Engineer: This site on a DUF2824 family protein mixes hydrophobic side chains with positive charges and exposed backbone. A binder has to cover the greasy parts without leaving polar groups stranded. How does a 69-residue minibinder manage that?

The target is: MHLVKLDDLEEINRIILNEHVQKDICDDPTQNEKVQNLGPHEWVGVVENDTTQGLFLLIKHNSIAIEIHTCLLPGLRGSKAIEAGKLILNLIFENHQKVISWIPENNRKAKLFAQMLGFQVEGINRASFLKDGKLLDQFLVGLTKGEYSCQ

The starting binder is: QSKKEELANDPKAQEKFADKLLKQPGLLNYKKGFELFKEYFFGPDADEEERKAAAKAFERFLDKYLGVN

Here is the predicted structure of the unmutated complex.
Amino acid sequence: MHLVKLDDLEEINRIILNEHVQKDICDDPTQNEKVQNLGPHEWVGVVENDTTQGLFLLIKHNSIAIEIHTCLLPGLRGSKAIEAGKLILNLIFENHQKVISWIPENNRKAKLFAQMLGFQVEGINRASFLKDGKLLDQFLVGLTKGEYSCQ
Amino acid sequence: QSKKEELANDPKAQEKFADKLLKQPGLLNYKKGFELFKEYFFGPDADEEERKAAAKAFERFLDKYLGVN
């Protein structure tokens, strides 16, 4: 397993538009929307068995803080997901001090993933995610370089 | 295979453990998650064979309950 820079929108959309990914990452209005451009963000692919099987979207907030979004295909579940998470955290913490993400309250699997990587809940973004006609809260989860290094 | 190992692989028992883990306050990580799983199903004094069985059951638990977006 290794990381690659993603700059191919076709590869990004192949992962983003995957049925299993879409159920977890999209609120009701954004389901099946294509990514139209890379934007100012960094896209990092996860390669397993010579194919890109997941990605991370890195959104820089300032000189030391990054927001992360994770999209893994079904082959990268369980311990393989943890391995991928450790790879991207190792890369991020080379140049940054803090990682955050937002997890919809109904996404138990993503919350367990964050917990297994050592993320902590830092707050609640109330009524910020529309799913199945309901406004859900999102957990703000965060991890510092110091916390990660002490694992 | 012990009865503890059967319970550690039982979907209903795993669901109850997942609910407990999701409510865990404070610092957690892979190592602490495993120790909590092992203690829950095998007790604090698990021997080497029980620890090996716990590790296998924990991997199967993660494969079921750990996904990402």
């Amino acid at each position: 397993m290794h990381l690659v820079k993603l700059d191919d929108l076709e590869e990004i959309n192949r992962i983003i538009l995957n049925e299993h990914v879409q159920k977890d990452i999209c609120d009701d209005p954004t389901q099946n929307e294509k990514v139209q451009n890379l934007g100012p963000h960094e896209w990092v692919g996860v390669v397993e068995n010579d194919t890109t099987q997941g990605l991370f979207l890195l959104i820089k907030h300032n000189s030391i803080a990054i927001e992360i979004h994770t999209c893994l295909l079904p082959g990268l579940r369980g311990s393989k997901a943890i391995e991928a998470g450790k790879l991207i955290l190792n890369l991020i913490f080379e140049n940054h001090q803090k990682v955050i993400s937002w997890i919809p309250e109904n996404n138990r699997k993503a919350k367990l993933f964050a917990q297994m990587l050592g993320f902590q809940v830092e707050g609640i973004n109330r009524a910020s995610f529309l799913k199945d006609g309901k406004l859900l809260d999102q957990f703000l989860v965060g991890l510092t370089k110091g916390e990660y290094s002490c694992q | 295979q012990s009865k503890k190992e059967e319970l550690a692989n039982d979907p209903k028992a795993q669901e109850k453990f997942a609910d407990k883990l999701l409510k865990q306050p404070g610092l957690l990580n892979y190592k602490k998650g495993f120790e909590l799983f092992k203690e829950y199903f095998f007790g604090p004094d698990a021997d080497e064979e029980e620890r090996k069985a716990a590790a296998k059951a924990f991997e199967r638990f993660l494969d079921k309950y750990l996904g990402v977006n």

Analyst: Every structure and change in binding here is computed from a modelled interface, not measured. Mutations are always in the binder, and each variant is compared with the working design, the best so far.

Engineer: Binder Leu22 rests against target Arg108, Lys111 and Leu112, while binder Glu59 grazes target Ser79. Does p.Leu22Met with p.Glu59His leave affinity intact?

Analyst: No, predicted affinity drops. Met22 keeps target Arg108 and a backbone hydrogen bond to Lys111 but loses its other packing, and binder His59 finds no steady partner. Branched leucine may fit better, though either mutation could be responsible.

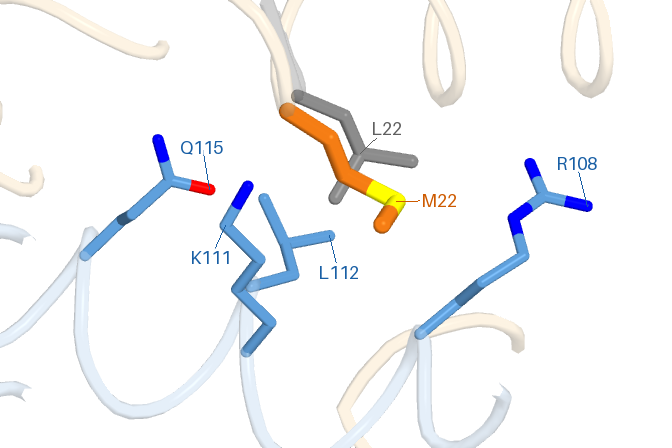
The p.Leu22Met site has the old side chain in gray, the new in orange, and target Arg108, Lys111, Leu112 and Gln115 in blue. Only one of the repeated predictions is pictured each time, with dashes for its possible hydrogen bonds; a bond that most other predictions lack is treated as absent in the text.

Engineer: Gly33, in the binder's third helix, just brushes target Met116. Would you keep p.Gly33Leu or drop it?

Analyst: Drop it; predicted binding suffers badly. No reliable bound arrangement emerges, perhaps because there is no room for leucine's bulk.

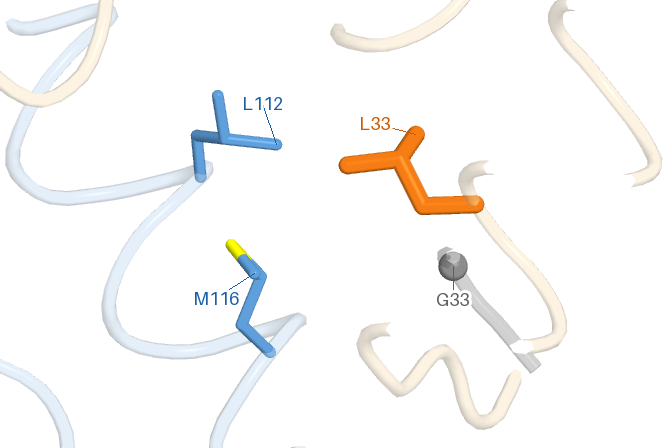
Here p.Gly33Leu appears beside target Leu112 and Met116.

Engineer: The binder's terminal Asn69 lies against target Asp24. Is p.Asn69Ser an upgrade?

Analyst: No, more of a predicted sidegrade. Serine holds no steady contact, suggesting that this packing contributes little. Asparagine stays.

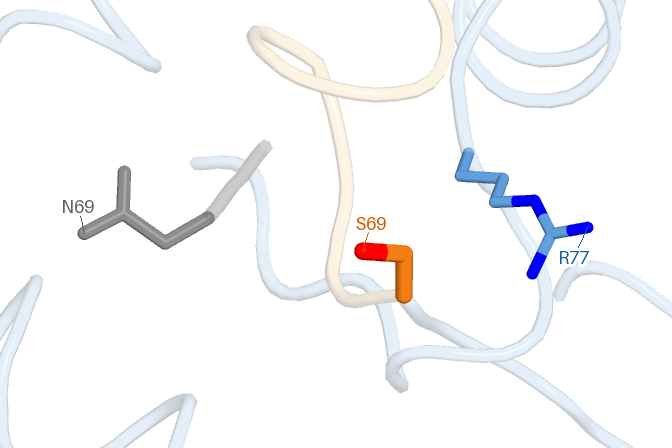
The old binder is overlaid on the p.Asn69Ser pose, near target Arg77.

Engineer: Binder Tyr30 packs against target Ile82 and shares a backbone hydrogen bond with Met116. In the binder's tail, Val68 touches target Thr70, Leu72 and Phe113. Does p.Tyr30Lys with p.Val68Ser strengthen or weaken the complex?

Analyst: It greatly strengthens the modelled complex, and both enter the working design. Lys30 keeps tyrosine's contacts and hydrogen-bonds to target Ser79, as binder Glu59 now does too. Binder Ser68 meets target His20 and Pro74 and hydrogen-bonds to the Leu72 backbone. Satisfying these polar groups plausibly helps, but neither mutation can take sole credit.

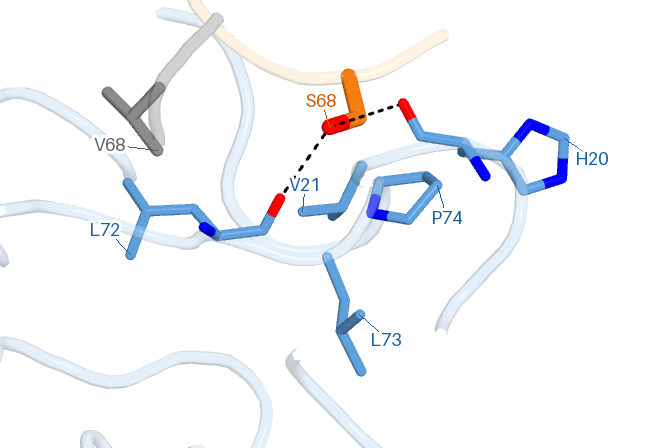
The old binder is overlaid on the new pose at p.Val68Ser, with target His20, Leu72 and Pro74.

Engineer: Binder Asp19 forms a salt bridge with target Arg108, and binder Lys30 has those contacts with target Ser79, Ile82 and Met116. Does affinity survive p.Asp19Glu with p.Lys30Tyr intact?

Analyst: No, computed affinity falls. The longer Glu19 hardly engages target Arg108, and tyrosine gives up the bond to target Ser79. Either lost polar interaction could explain it.

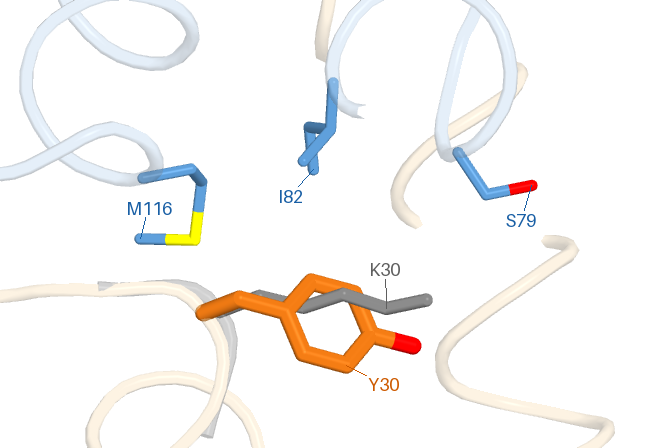
The p.Lys30Tyr site is shown with target Ser79, Ile82 and Met116.

Engineer: Leu66, in the binder's tail, nestles among target Ile82, Phe113 and Met116, bonding backbone to backbone with Gly78. Keep or drop p.Leu66Lys?

Analyst: Drop it; expected binding is far worse. The binder cannot be placed with confidence, so the reason is an inference: burying a charge among hydrophobic groups is costly.

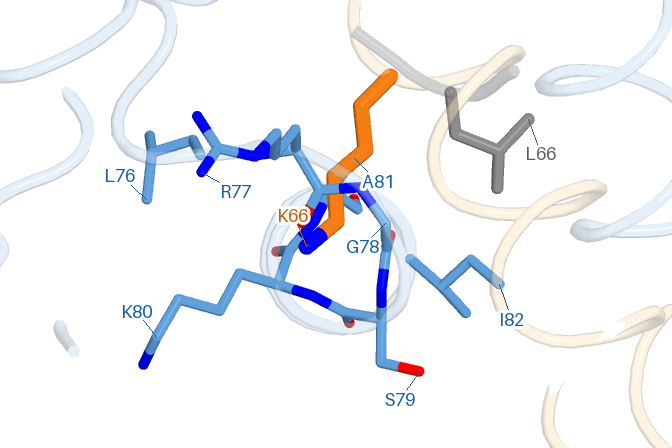
The p.Leu66Lys variant is laid onto the earlier pose, beside target Arg77, Gly78 and Ile82.

Engineer: Binder loop residue Leu28 leans on target Gln115. Is p.Leu28Ile an upgrade?

Analyst: No, a predicted downgrade. Isoleucine only skims target Gln115 and Met116. It branches closer to the backbone, so shape probably matters beyond hydrophobicity.

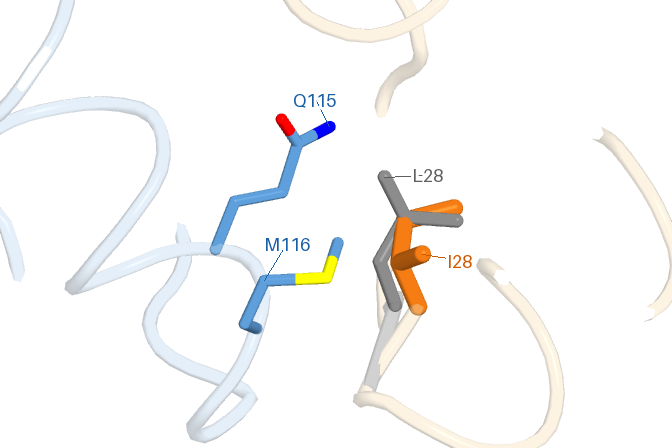
Target Gln115 and Met116 are drawn with p.Leu28Ile.

Engineer: Leu7, in the binder's first helix, has no lasting target contact. Does p.Leu7Arg strengthen or weaken the complex?

Analyst: Neither, in the model. Arginine also finds no partner, and although binder Leu62 loses its packing with target Met116, there is no apparent cost. Leucine stays.

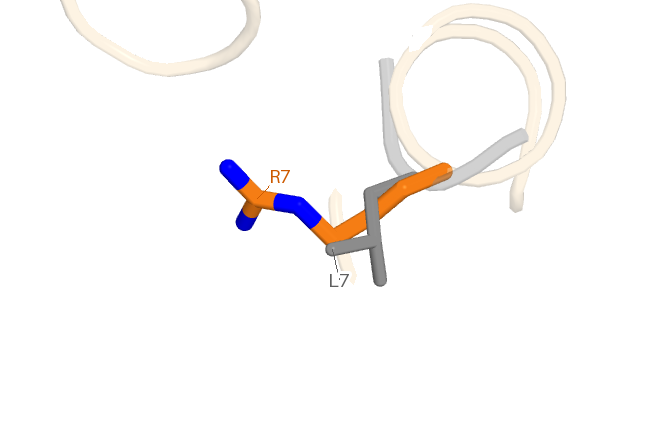
The p.Leu7Arg site has no target residue close enough to draw.

Engineer: Binder loop residue Gln24 grazes target Gln115. Does p.Gln24Phe leave affinity unchanged?

Analyst: No, predicted affinity actually increases, and Phe24 joins the working design. It makes no steady target contact, while binder Leu27 and Phe61 lose their packing with target Gly118 and Leu112, respectively. The contacts don't explain this gain.

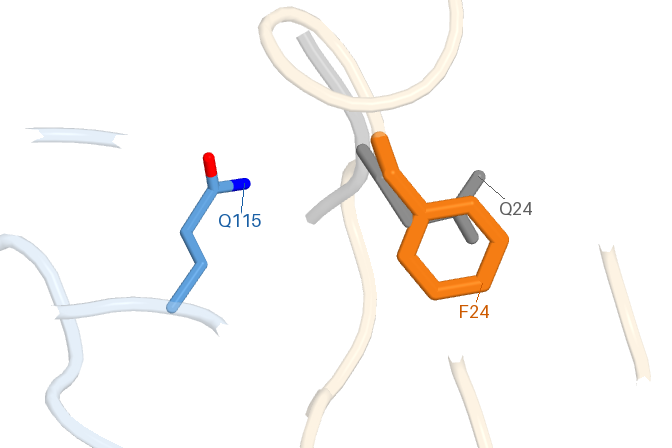
Here p.Gln24Phe is shown with target Gln115.

Engineer: Back to binder Leu66, among target Ile82, Phe113 and Met116. Would you keep p.Leu66Val?

Analyst: Keep it; modelled binding improves, so it is carried forward. Valine retains the backbone bond to target Gly78 and packs against Gly78, Ile82, Leu112 and Phe113. Nearby, binder Ser68 trades target Pro74 for Thr70 and Leu72. A smaller hydrophobic side chain may let the tail settle more snugly.

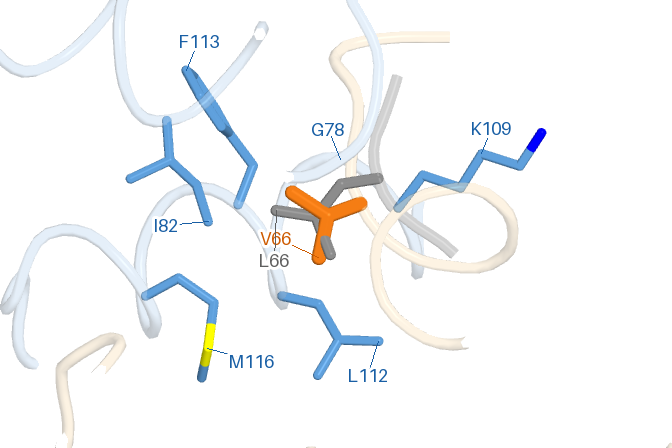
The p.Leu66Val site appears among target Gly78, Ile82, Leu112, Phe113 and Met116.

Engineer: With binder Val66 in that hydrophobic pocket, is p.Val66Trp an upgrade?

Analyst: No, a computed downgrade. Tryptophan lies against target Leu72, Pro74 and Arg77 instead, the bond to Gly78 disappears, and the tail's other contacts rearrange. The ring seems too large for the pocket.

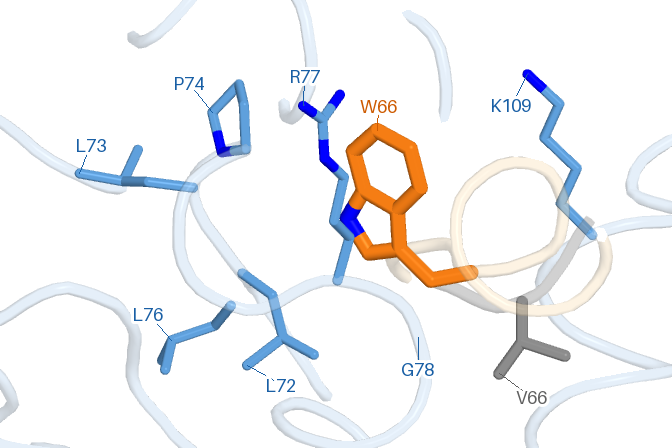
Target Leu72, Pro74, Arg77 and Gly78 are drawn around p.Val66Trp.

Engineer: Binder loop residue Asn29 lightly touches target Gln115, Met116, Gly118 and Gln151, and binder Val66 occupies the pocket. Does p.Asn29Lys with p.Val66Glu strengthen or weaken the complex?

Analyst: It sharply weakens the predicted complex, leaving no trustworthy pose. A charge in the pocket is the likely culprit, echoing lysine there, but p.Asn29Lys may contribute.

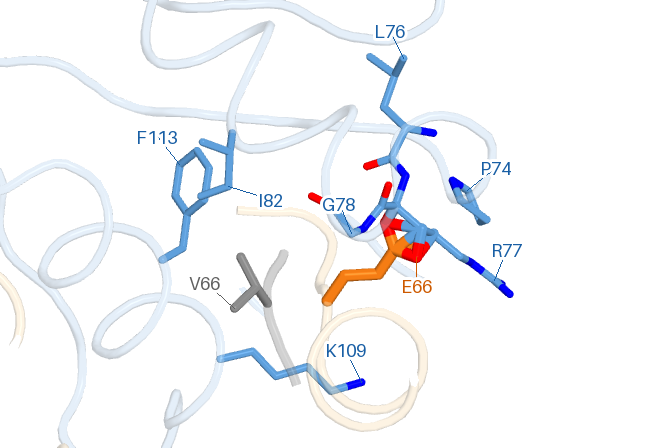
Here p.Val66Glu appears with target Gly78, Ile82, Lys109 and Phe113.

Engineer: Binder Asp19 pairs with target Arg108. Binder Ser68 lies along target Thr70, Cys71 and Leu72, hydrogen-bonding to the last one's backbone. Does p.Asp19Glu with p.Ser68Asp leave affinity intact?

Analyst: Yes, predicted affinity is about the same, and neither is adopted. The salt bridge and hydrogen bond both go, with Asp68 packing only against target Leu72. Unless the mutations offset each other, neither bond is essential. That hints that losing binder Lys30 caused the earlier drop involving p.Asp19Glu.

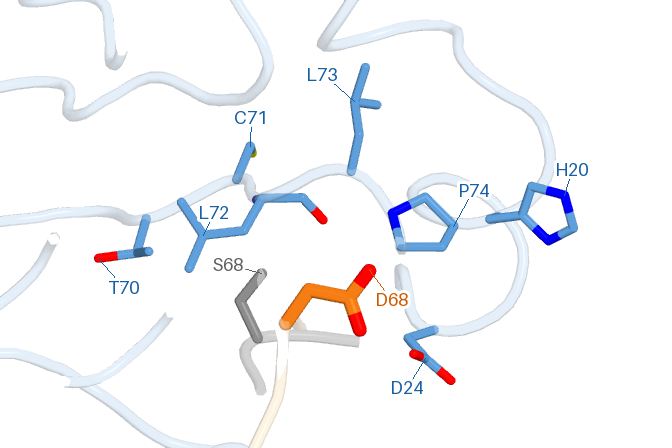
The p.Ser68Asp site is shown with target Thr70, Cys71 and Leu72.

Engineer: Glu59, in the binder's fourth helix, hydrogen-bonds to target Ser79. Keep or drop p.Glu59Asp?

Analyst: Either way; computed binding hardly shifts. The shorter acid makes the same bond, so either length seems to serve. Glutamate stays.

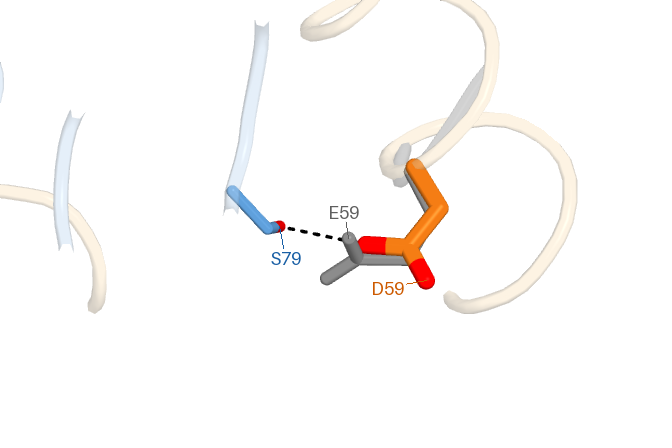
Target Ser79 is drawn beside p.Glu59Asp.

Engineer: Binder loop residue Leu27 rests on target Gln120. Is p.Leu27Lys an upgrade?

Analyst: No, a modelled sidegrade, so leucine remains. Lysine keeps the contact, its hydrocarbon stem presumably standing in for leucine.

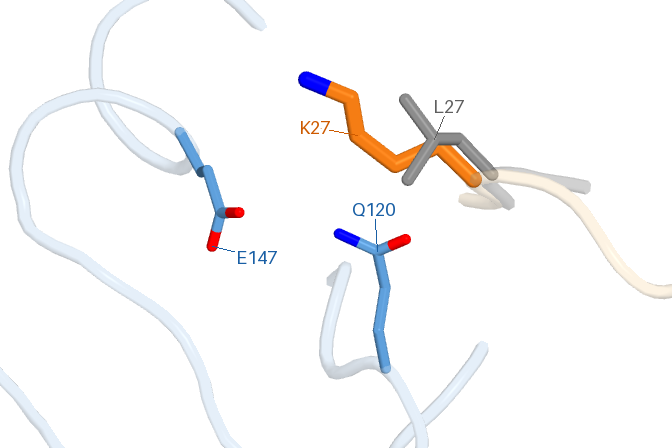
Here p.Leu27Lys appears with target Gln120 and Glu147.

Engineer: Asp63, in the binder's fourth helix, sits against target Arg77. Does p.Asp63Glu strengthen or weaken the complex?

Analyst: Neither, by prediction. Glutamate only brushes target Arg77 and Gly78, suggesting that close packing here adds little. Aspartate stays.

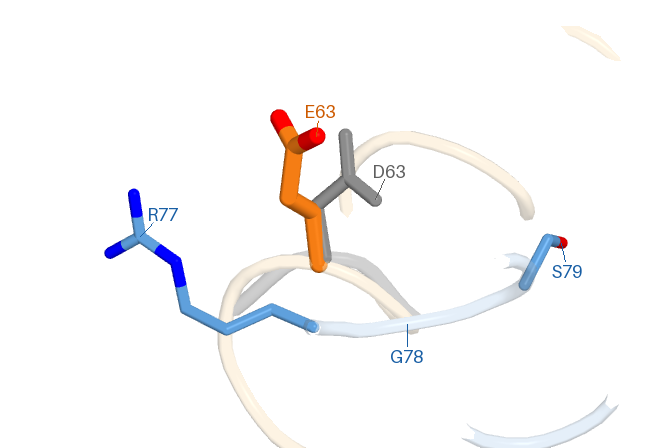
The p.Asp63Glu site is shown with target Arg77, Gly78 and Ser79.

Engineer: Leu21, in the binder's second helix, touches target Leu112 and makes a backbone hydrogen bond to Gln115. Does p.Leu21Asn leave affinity intact?

Analyst: No, expected affinity drops steeply. Asparagine has no stable contact, and binder Leu22 lets go of target Arg108 and Lys111, while binder Lys23 and Phe24 pick up contacts around target Gln115. Losing a hydrophobic anchor probably lets the helix shift.

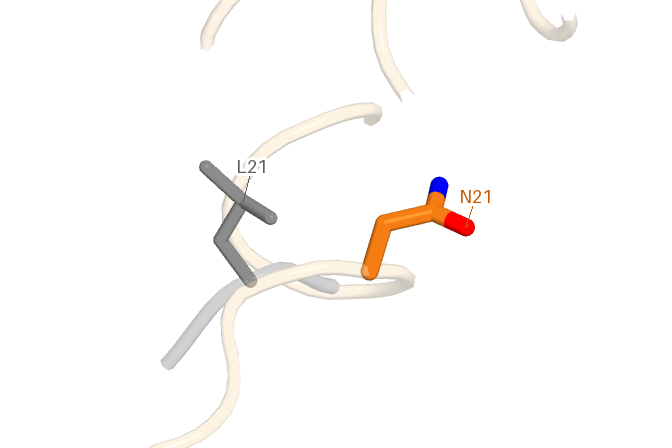
The old binder is overlaid on the p.Leu21Asn pose, with no target residue near enough to draw.

Engineer: Binder Leu28 now packs against both target Gln115 and Met116. Keep or drop p.Leu28Phe?

Analyst: Drop it; predicted binding suffers. Phenylalanine keeps both partners, and binder Phe58 even gains target Met116, so the contacts don't account for the loss. As with isoleucine, shape may be the issue.

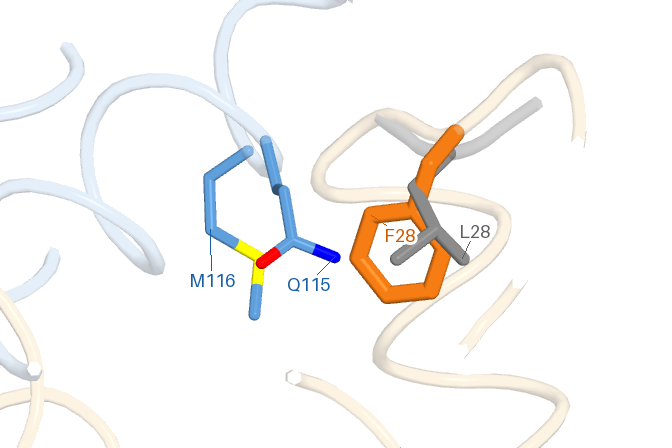
Target Gln115 and Met116 are drawn beside p.Leu28Phe.

Engineer: Glu39, in the binder's third helix, has no steady partner on the target. Is p.Glu39Asp an upgrade?

Analyst: No, a computed sidegrade, and it isn't adopted. Aspartate makes no steady contact either, as might be expected away from the interface.

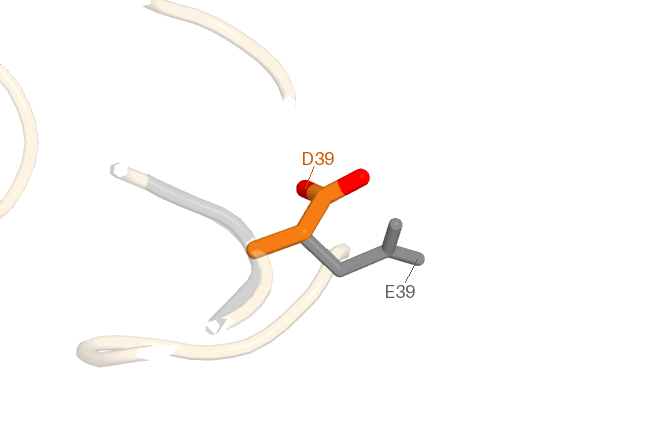
The p.Glu39Asp site is shown with no target residue in drawing range.

Engineer: Which design comes out best overall?

Analyst: The one carrying p.Gln24Phe, p.Tyr30Lys, p.Leu66Val and p.Val68Ser. It is predicted to bind far better than the start, with a confidently modelled interface.

Its sequence is: QSKKEELANDPKAQEKFADKLLKFPGLLNKKKGFELFKEYFFGPDADEEERKAAAKAFERFLDKYVGSN

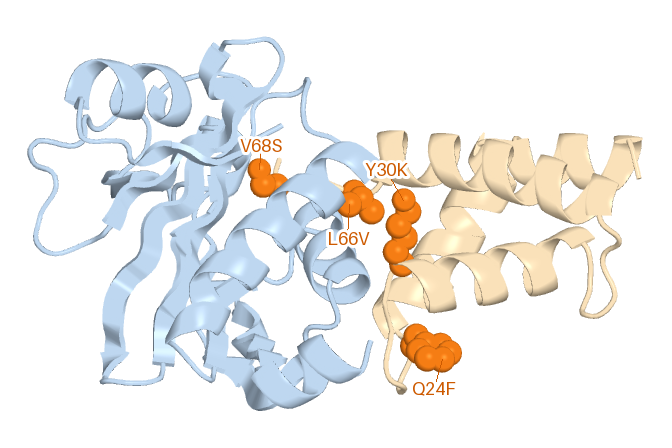
The whole final complex shows the target in pale blue, the binder in pale orange, and side chains that differ from the start as orange spheres.

Engineer: So what does this target want from a binder?

Analyst: The predictions favor closely fitted hydrophobic side chains over target Ile82, Leu112, Phe113 and Met116. On the binder, that means leucine at 21, 28 and probably 22, compact valine at 66, and glycine rather than leucine at 33.

Around that core they favor polar partners, notably binder Lys30 and Ser68 together, which reach target Ser79 and the Leu72 backbone. Either acid serves at binder position 59. Binder Glu15 and Asp19 pair with target Arg108, though the value of those bridges isn't isolated, and binder Phe24 is favored for unclear reasons. Binder positions 7, 27, 39, 63 and 69 tolerate the substitutions tried.

The predictions argue against charge or a bulky ring at binder position 66, a small polar residue at 21, and reshaping Leu28, even into another hydrophobic side chain.